User: The target is a bacterial DUF4188 domain-containing protein: MVKNICYNQNMFIHVVLFEVKPGEVAKYRKDSLMWARHTKKAGGFAAYHTMKRYGFKDQYASVYQWAKKSDHDRFMRKYHDWLVAKSKAKVKVLGYYNLKAIDGLENNC

The starting antibody Fv, numbered sequentially along each chain, is: VH: QVQLVQSGAEVKKPGASVKVSCKAFGYIYTFSQTHWVRQAPGQGLEWVGWINSGDPETNYAQKFQGRVTMTRDTSISTAYMELSRLRSDDTAVYYCARLIRYMTLSIIWGQGTMVTVSS VL: DIQMTQSPSSVSASVGDRVTIACRASESIDDSLNWYQQRPGKAPQLLIYAADTLASGVPSRFSGSGSGTDFTLTINSLQPEDFATYYCQQYKTYPWTFGGGTKLEIK

Co-folded model of the target and the binder:
């Protein structure tokens, strides 16, 4: 069963959960795309999504998927402060979630 | 609340070395950098370099390559800048600074360390 | 290295005045520009980042504008506590470089 693994066993997902007031949403989406474009150029980047949280007012998630945790960490060591200095939206960070896949099943394998 | 506290003033002779410390109090994000900036008396600001808080990756201004070494001790939340082969034009106040918060940018500065190089 | 040229080197103005300080980069830095205020004997404090965005806790009478090579800091309705030296700084590339400073004196 596990021999035909159809997912990246080292996949790492970094999630930042935000409260974003309505007047800041446009700036938050712009900042998020700027971060995503830089991560897209980095080794090990897999996917990025800006997500709105169901059932909660004014809550959004920035979801980054990497081939492995070390790819995320290398990017952040190099670019984090610089990208923070270019980010304009006033947001409240509600949480950080750092997740590694331990099982998976992906479509079109 | 994040605060940076630097070591005290130093008087050195030409040819000596100086090591300035910068201790952080409060929450420090793993991937933030400690920057070092100096200011000679009556003059402007000059960037020396940075060291990453997590891995000890560094970046030095070319002017200081070969004379500056930045280190850190994560167990006591302290960054260090050592400058060797001192000369009189190294006389300055040396500041550490950190960029704080993912959201809105804040920069927290240490109080500055006066380094005087004289015969 | 990117050189930052700041003008004027000093300015004298009255409370309530509008003051404008200019900063020019030797090559394009996009919007990667900070403005700092430094009071005598104190560390610099960030006022504006990304050319036009107020840092935390900075009064709205401060504003920044520009992109590319030409930037301005504007203080509307000058207050007595605004007596300080102001620096621009680019962070597009290392090394970070600063303007020479503008000393603002209140009449």
């Amino acid at each position: 069963m596990v021999k035909n693994i159809c997912y990246n066993q080292n996949m790492f997902i970094h999630v930042v959960l935000f409260e974003v007031k309505p007047g800041e949403v446009a700036k938050y989406r712009k900042d998020s795309l700027m971060w995503a474009r830089h991560t897209k150029k980095a080794g090990g980047f897999a996917a990025y999504h800006t997500m709105k949280r169901y059932g909660f007012k004014d809550q959004y998630a920035s979801v980054y998927q990497w081939a492995k945790k070390s790819d995320h960490d290398r990017f952040m060591r190099k670019y984090h402060d610089w990208l923070v200095a270019k980010s304009k939206a006033k947001v409240k960070v509600l949480g950080y979630y750092n997740l590694k896949a331990i099982d998976g099943l992906e479509n079109n394998c | 609340q994040v605060q940076l506290v630097q070591s005290g003033a130093e008087v050195k002779k030409p040819g000596a070395s100086v090591k300035v410390s910068c201790k952080a109090f409060g929450y420090i994000y793993t991937f933030s950098q400690t920057h070092w900036v100096r200011q000679a008396p009556g003059q402007g600001l000059e960037w020396v370099g940075w060291i990453n808080s997590g891995d000890p990756e560094t970046n030095y201004a070319q002017k200081f390559q070969g004379r500056v070494t930045m280190t850190r001790d994560t167990s006591i939340s302290t960054a260090y800048m050592e400058l060797s082969r001192l000369r009189s034009d190294d006389t300055a106040v040396y500041y550490c600074a950190r960029l704080i918060r993912y959201m809105t940018l804040s920069i927290i500065w240490g109080q500055g360390t006066m380094v005087t190089v004289s015969s | 290295d990117i050189q930052m040229t700041q003008s004027p080197s000093s300015v004298s103005a009255s409370v309530g005045d509008r003051v404008t300080i200019a900063c020019r980069a030797s090559e394009s830095i996009d919007d990667s520009l900070n403005w700092y205020q430094q009071r005598p004997g104190k560390a610099p404090q960030l006022l504006i980042y990304a050319a036009d965005t107020l840092a935390s806790g900075v009064p709205s009478r401060f504003s920044g504008s520009g992109s590319g090579t030409d930037f301005t800091l504007t203080i509307n309705s000058l207050q007595p506590e605004d007596f300080a030296t102001y620096y621009c700084q680019q962070y597009k590339t290392y090394p970070w470089t600063f303007g020479g400073g503008t000393k603002l004196e209140i009449k």

Advisor: Every structure here is predicted, and every binding outcome is inferred from those structures rather than measured.

User: Does heavy G54D make this Fv a better binder?

Advisor: Yes, it is predicted to bind far better. The glycine in CDR-H2 has no stable target contact, whereas aspartate forms a salt bridge with target R77, although heavy Q33 stops resting against target D81. The charge pairing may help, as may replacing a flexible glycine. This variant becomes the template.

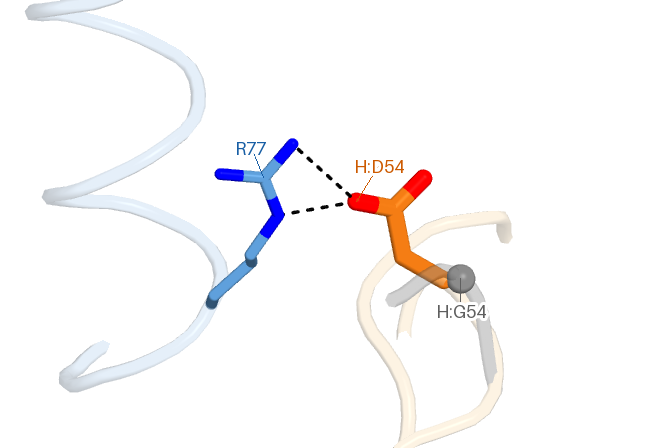
Heavy G54D beside target R77, with the old side chain gray, the new one orange and the target's residues blue. In every panel, a dashed line is a polar contact in that particular model; the text follows the consensus of the predictions, so the two can differ.

User: Tell me plainly whether light S32Y helps or harms binding.

Advisor: It harms predicted binding, so the template stays. This CDR-L1 serine hydrogen-bonds to target K86. Tyrosine keeps that bond and lies against target W82 and K86, while heavy R101 gains bonds to the target backbone. These added contacts don't explain the decline.

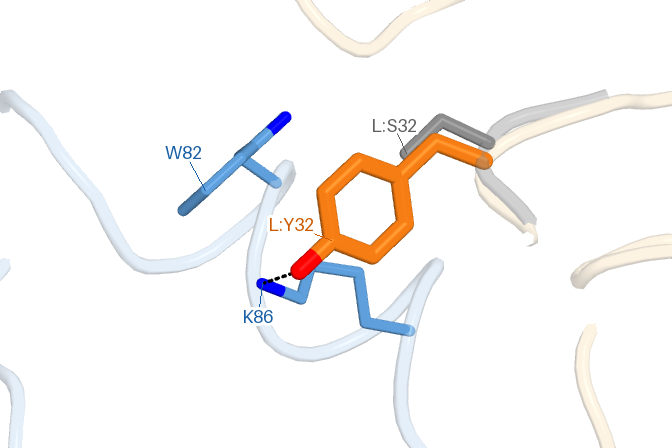
Light S32Y with target W82 and K86.

User: Is my colleague right that heavy T30K binds more poorly than the template?

Advisor: No, it is predicted to bind more strongly, and the swap is kept. Threonine in CDR-H1 makes no lasting contact, but the longer lysine reaches target D73 for a salt bridge. That attraction may outweigh having the positive target K69 nearby.

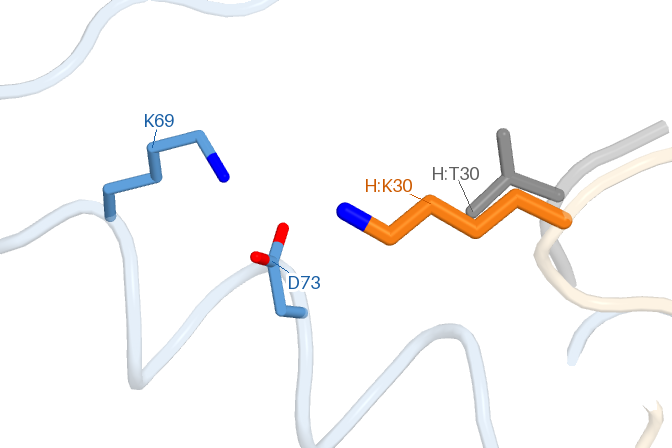
Heavy T30K with target K69 and D73.

User: Does heavy F31M/light T53W make a better binder?

Advisor: No, a far worse one by prediction, and neither swap is kept. Heavy F31 in CDR-H1 lies against target D73, M76, R77 and H80, while light T53 in CDR-L2 grazes target K88. The variant cannot be placed reliably, so its contacts are unknown. Losing the aromatic ring or adding a bulky tryptophan could each be responsible.

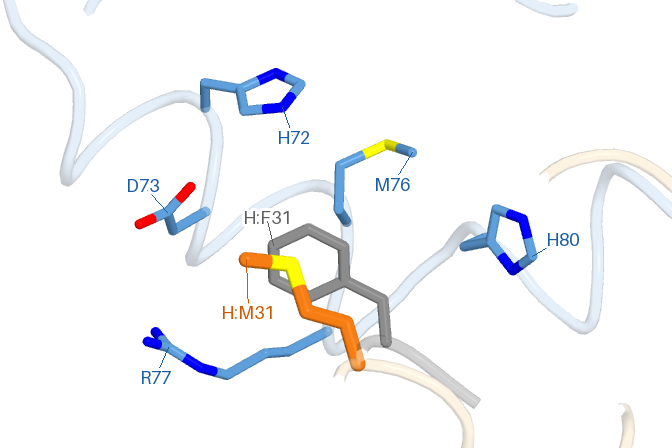
Heavy F31M with target H72, D73, M76, R77 and H80.

User: Does heavy Q33D/L105V help or harm?

Advisor: It greatly harms modelled binding, so the template stands. In CDR-H1, aspartate keeps the glutamine's backbone bond to target D81, but loses its bond to the backbone of target R77 and puts a negative charge beside that same D81. In CDR-H3, leucine contacts target A85, while valine meets V84 instead. The salt bridge from heavy D55 to target R77 also goes. Repulsion is a plausible cause, but this trial doesn't separate the swaps.

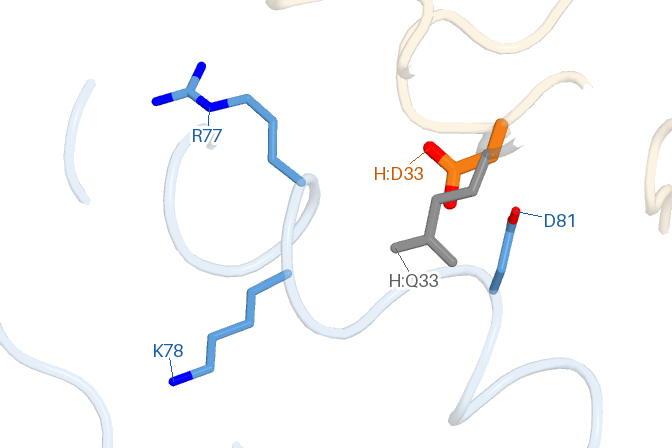
Heavy Q33D with target R77, K78 and D81.

User: My colleague thinks heavy D55G/Y102T binds more poorly than the template. Is that true?

Advisor: No, computed binding is stronger, and both swaps enter the template. Glycine in CDR-H2 gives up the aspartate's salt bridge and only brushes target R77, but heavy E57 now leans on that arginine. In CDR-H3, threonine just reaches target V91, where tyrosine had no stable contact. The loops may settle more comfortably, though neither swap can be credited alone.

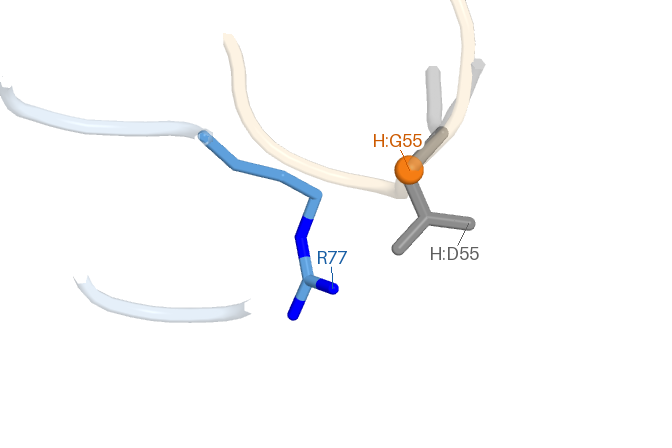
Heavy D55G with target R77.

User: Does heavy N52Q/light D52G improve the binder?

Advisor: No, it is predicted to be worse, and both swaps are dropped. Glutamine in CDR-H2 stays against target R77, as asparagine did, and adds a bond to its backbone. Glycine in CDR-L2 loses the aspartate's salt bridge to target K88. That loss may outweigh new contacts, including a bridge from heavy D54 to target R77, but the swaps are not isolated.

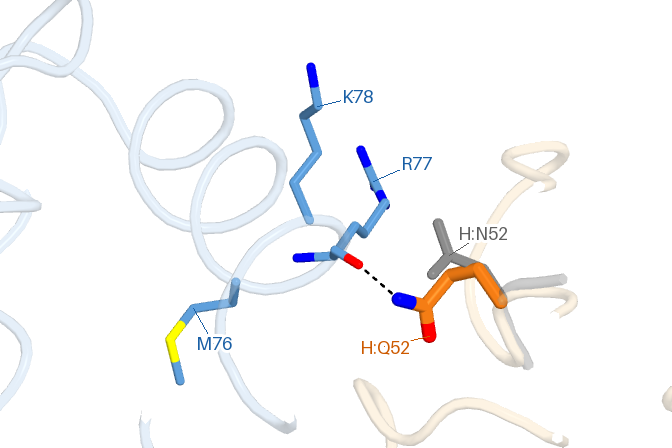
Heavy N52Q with target M76, R77 and K78.

User: Plainly, does light Y49I help or harm?

Advisor: It harms predicted binding severely, so tyrosine stays. This framework residue lightly touches target A85 and S87. Isoleucine sits against A85 alone, while heavy R101 loses bonds to the backbone of target V84 and S87, and heavy M103 leaves target K90. The ring may support CDR-H3, and so matter more than its direct contacts suggest.

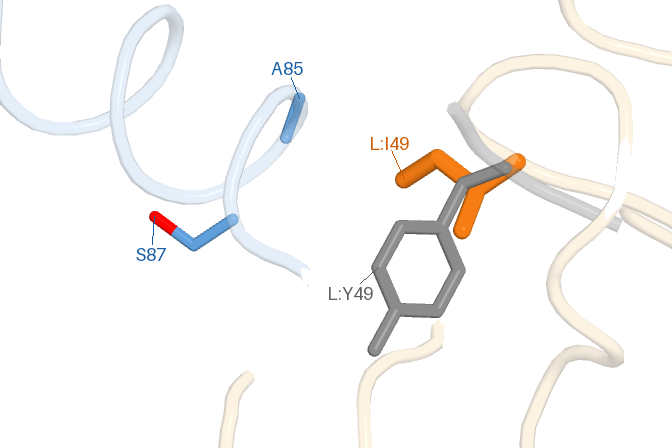
Light Y49I with target A85 and S87.

User: My colleague expects light S32D to bind more poorly than the template. What is your opinion?

Advisor: Predicted binding is comparable, and serine stays. Its hydrogen bond to target K86 gives way to a salt bridge and some packing with the same lysine. Given the tyrosine result, a small polar side chain seems to suit this position, charged or not.

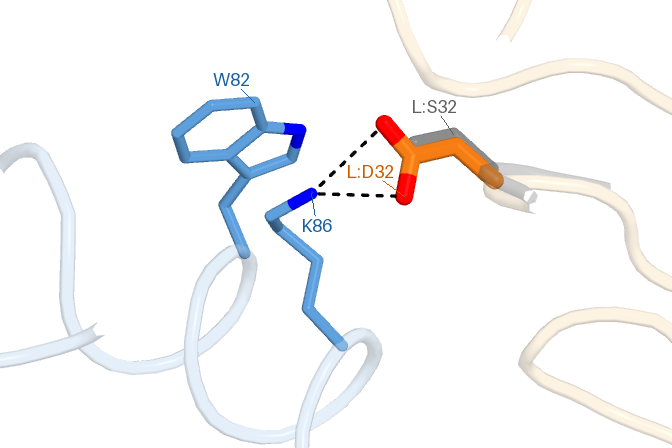
Light S32D with target W82 and K86.

User: Does heavy N52A make it a better binder?

Advisor: No, it is about the same in the predictions, so the template is unchanged. Alanine contacts target R77 as asparagine does, suggesting the amide is dispensable. Heavy R101 loses its bonds to the backbone of target V84 and S87 here too, so their loss alone probably doesn't explain light Y49I.

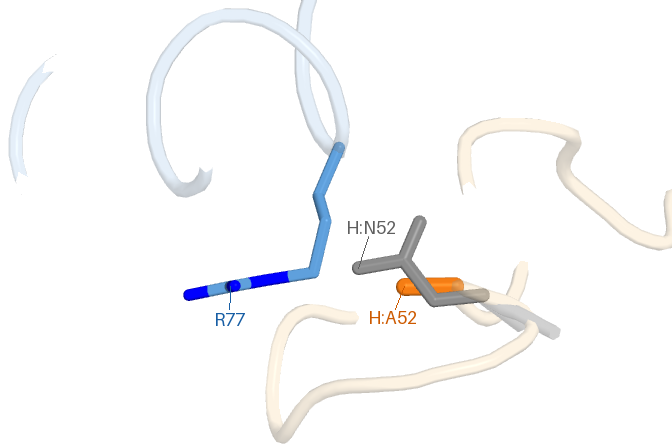
Heavy N52A with target R77.

User: Tell me whether light D31Q helps or harms.

Advisor: Neither, really, as modelled, and aspartate stays. Its salt bridge from CDR-L1 to target K88 becomes a hydrogen bond. A neutral polar partner may suffice because light D52 also pairs with that lysine.

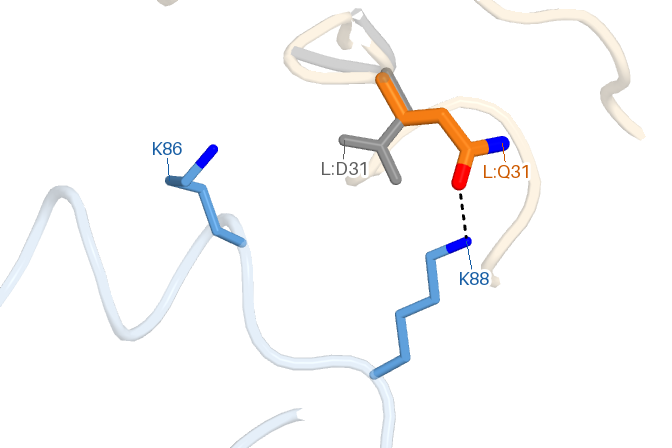
Light D31Q with target K86 and K88.

User: Is it true, as my colleague thinks, that heavy L99D/light Y49L binds more poorly than the template?

Advisor: Yes, predicted binding is far weaker, and neither swap is kept. Heavy L99 in CDR-H3 rests against target D81, and light Y49 skims target A85 and S87. No dependable arrangement emerges for the variant. Aspartate might repel target D81, and leucine removes the ring as isoleucine did, but their shares are unknown.

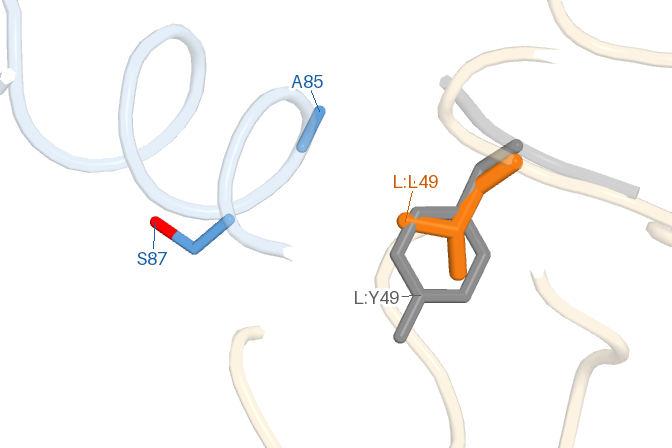
Light Y49L, with the variant laid onto the template's pose, beside target A85 and S87.

User: Does heavy Y29F give a better binder?

Advisor: No, it is computed to be worse, so tyrosine stays in CDR-H1. Both rings contact target H80. Elsewhere, heavy F31 leaves that histidine and heavy R101 loses bonds to the target backbone, while heavy M103, light Y49 and light T53 gain contacts. The hydroxyl seems useful, but these mixed shifts don't show why.

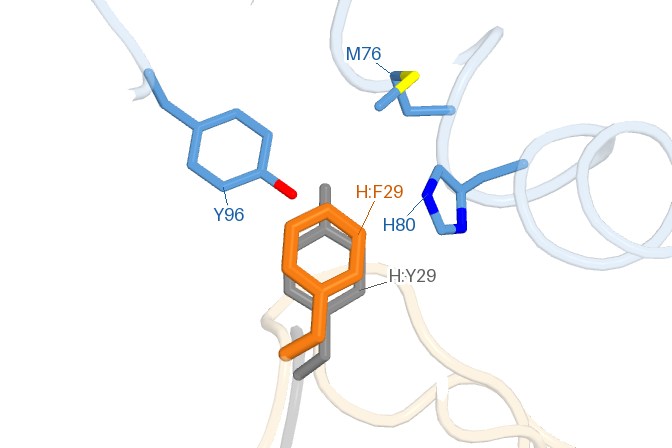
Heavy Y29F with target M76, H80 and Y96.

User: Does heavy D54W help or harm?

Advisor: Neither, according to the prediction, and aspartate stays. In this template it only grazes target R77, and tryptophan makes no stable contact. The earlier gain may therefore have come from replacing glycine, or from a salt bridge that matters less since heavy D55G/Y102T.

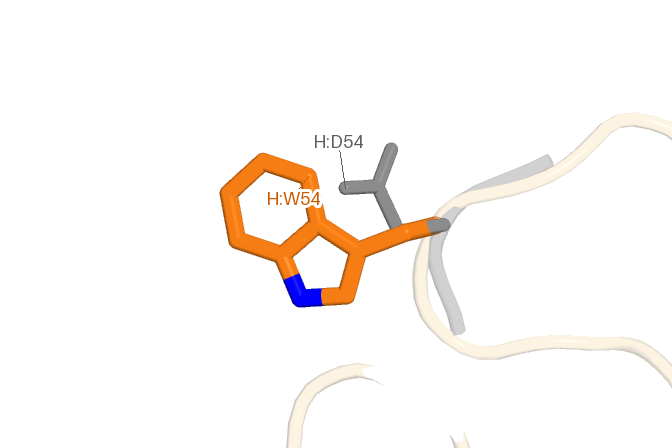
Heavy D54W, with no target residue close enough to be drawn.

User: My colleague thinks heavy L99Y/light Y49E binds more poorly than the template. Do you agree?

Advisor: Yes, it is predicted to bind far more poorly, so the template stands. Heavy Y99 keeps the leucine's contact with target D81 and adds A85, while light E49 brushes target A85 and S87 much as tyrosine did. Heavy E57 loses its packing with target R77, and heavy R101 loses its hold on target V84. Every trial replacing light Y49 fares badly, which points to that ring, though extra bulk at heavy 99 may contribute.

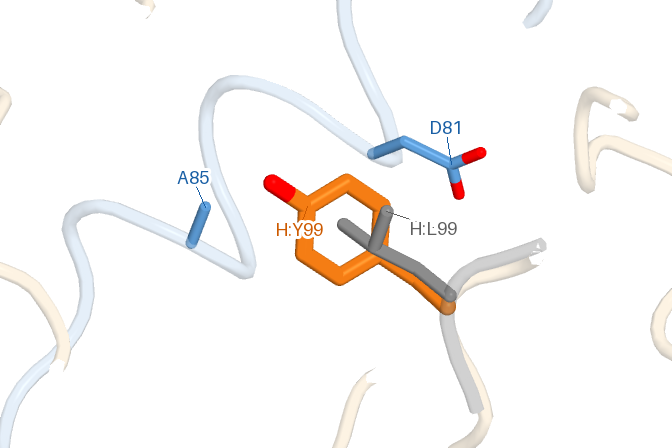
Heavy L99Y with target D81 and A85.

User: Which design is best overall?

Advisor: The one carrying heavy T30K/G54D/D55G/Y102T with the light chain unchanged, which is predicted to bind far better than the start and has a confidently modelled interface.

Its sequence is: VH: QVQLVQSGAEVKKPGASVKVSCKAFGYIYKFSQTHWVRQAPGQGLEWVGWINSDGPETNYAQKFQGRVTMTRDTSISTAYMELSRLRSDDTAVYYCARLIRTMTLSIIWGQGTMVTVSS VL: DIQMTQSPSSVSASVGDRVTIACRASESIDDSLNWYQQRPGKAPQLLIYAADTLASGVPSRFSGSGSGTDFTLTINSLQPEDFATYYCQQYKTYPWTFGGGTKLEIK

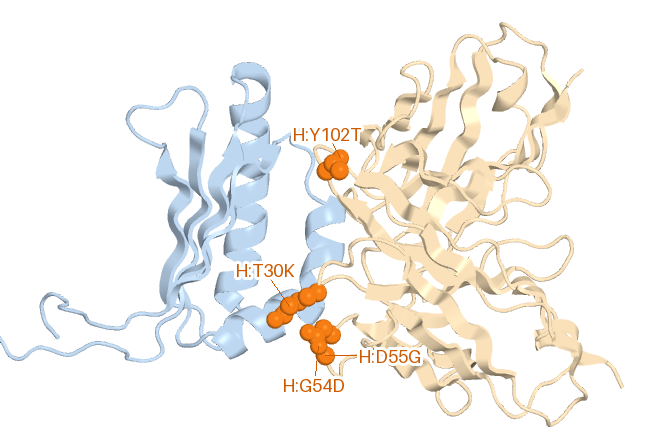
The whole final complex, with the target pale blue, the binder pale orange and the side chains that differ from the start as orange spheres.

User: What does this target want from a binder?

Advisor: The predictions favor aromatic and aliphatic side chains along its helical surface. Heavy F31 covers target H72, D73, M76, R77 and H80, and heavy 29 prefers tyrosine to phenylalanine. Heavy Q33 and L99 meet target D81, while heavy L105 and light Y91 meet target A85. CDR-H3 follows the adjoining target loop through heavy R101, M103 and T104. Light 49 favors tyrosine despite its slight direct contact.

They also favor acidic or polar partners for the target's basic residues: heavy E57 for R77, a small polar residue at light 32 for K86, and light D52 with aspartate or glutamine at light 31 for K88. Lysine is favored over threonine at heavy 30, although its bridge to target D73 is absent from the final model. Heavy 52 tolerates alanine, and heavy 54 tolerates tryptophan.

The predictions argue against replacing light Y49 or putting a large ring at light 32. Less certainly, since the evidence comes from paired swaps, they disfavor losing heavy F31 or light D52 and placing an acid beside target D81.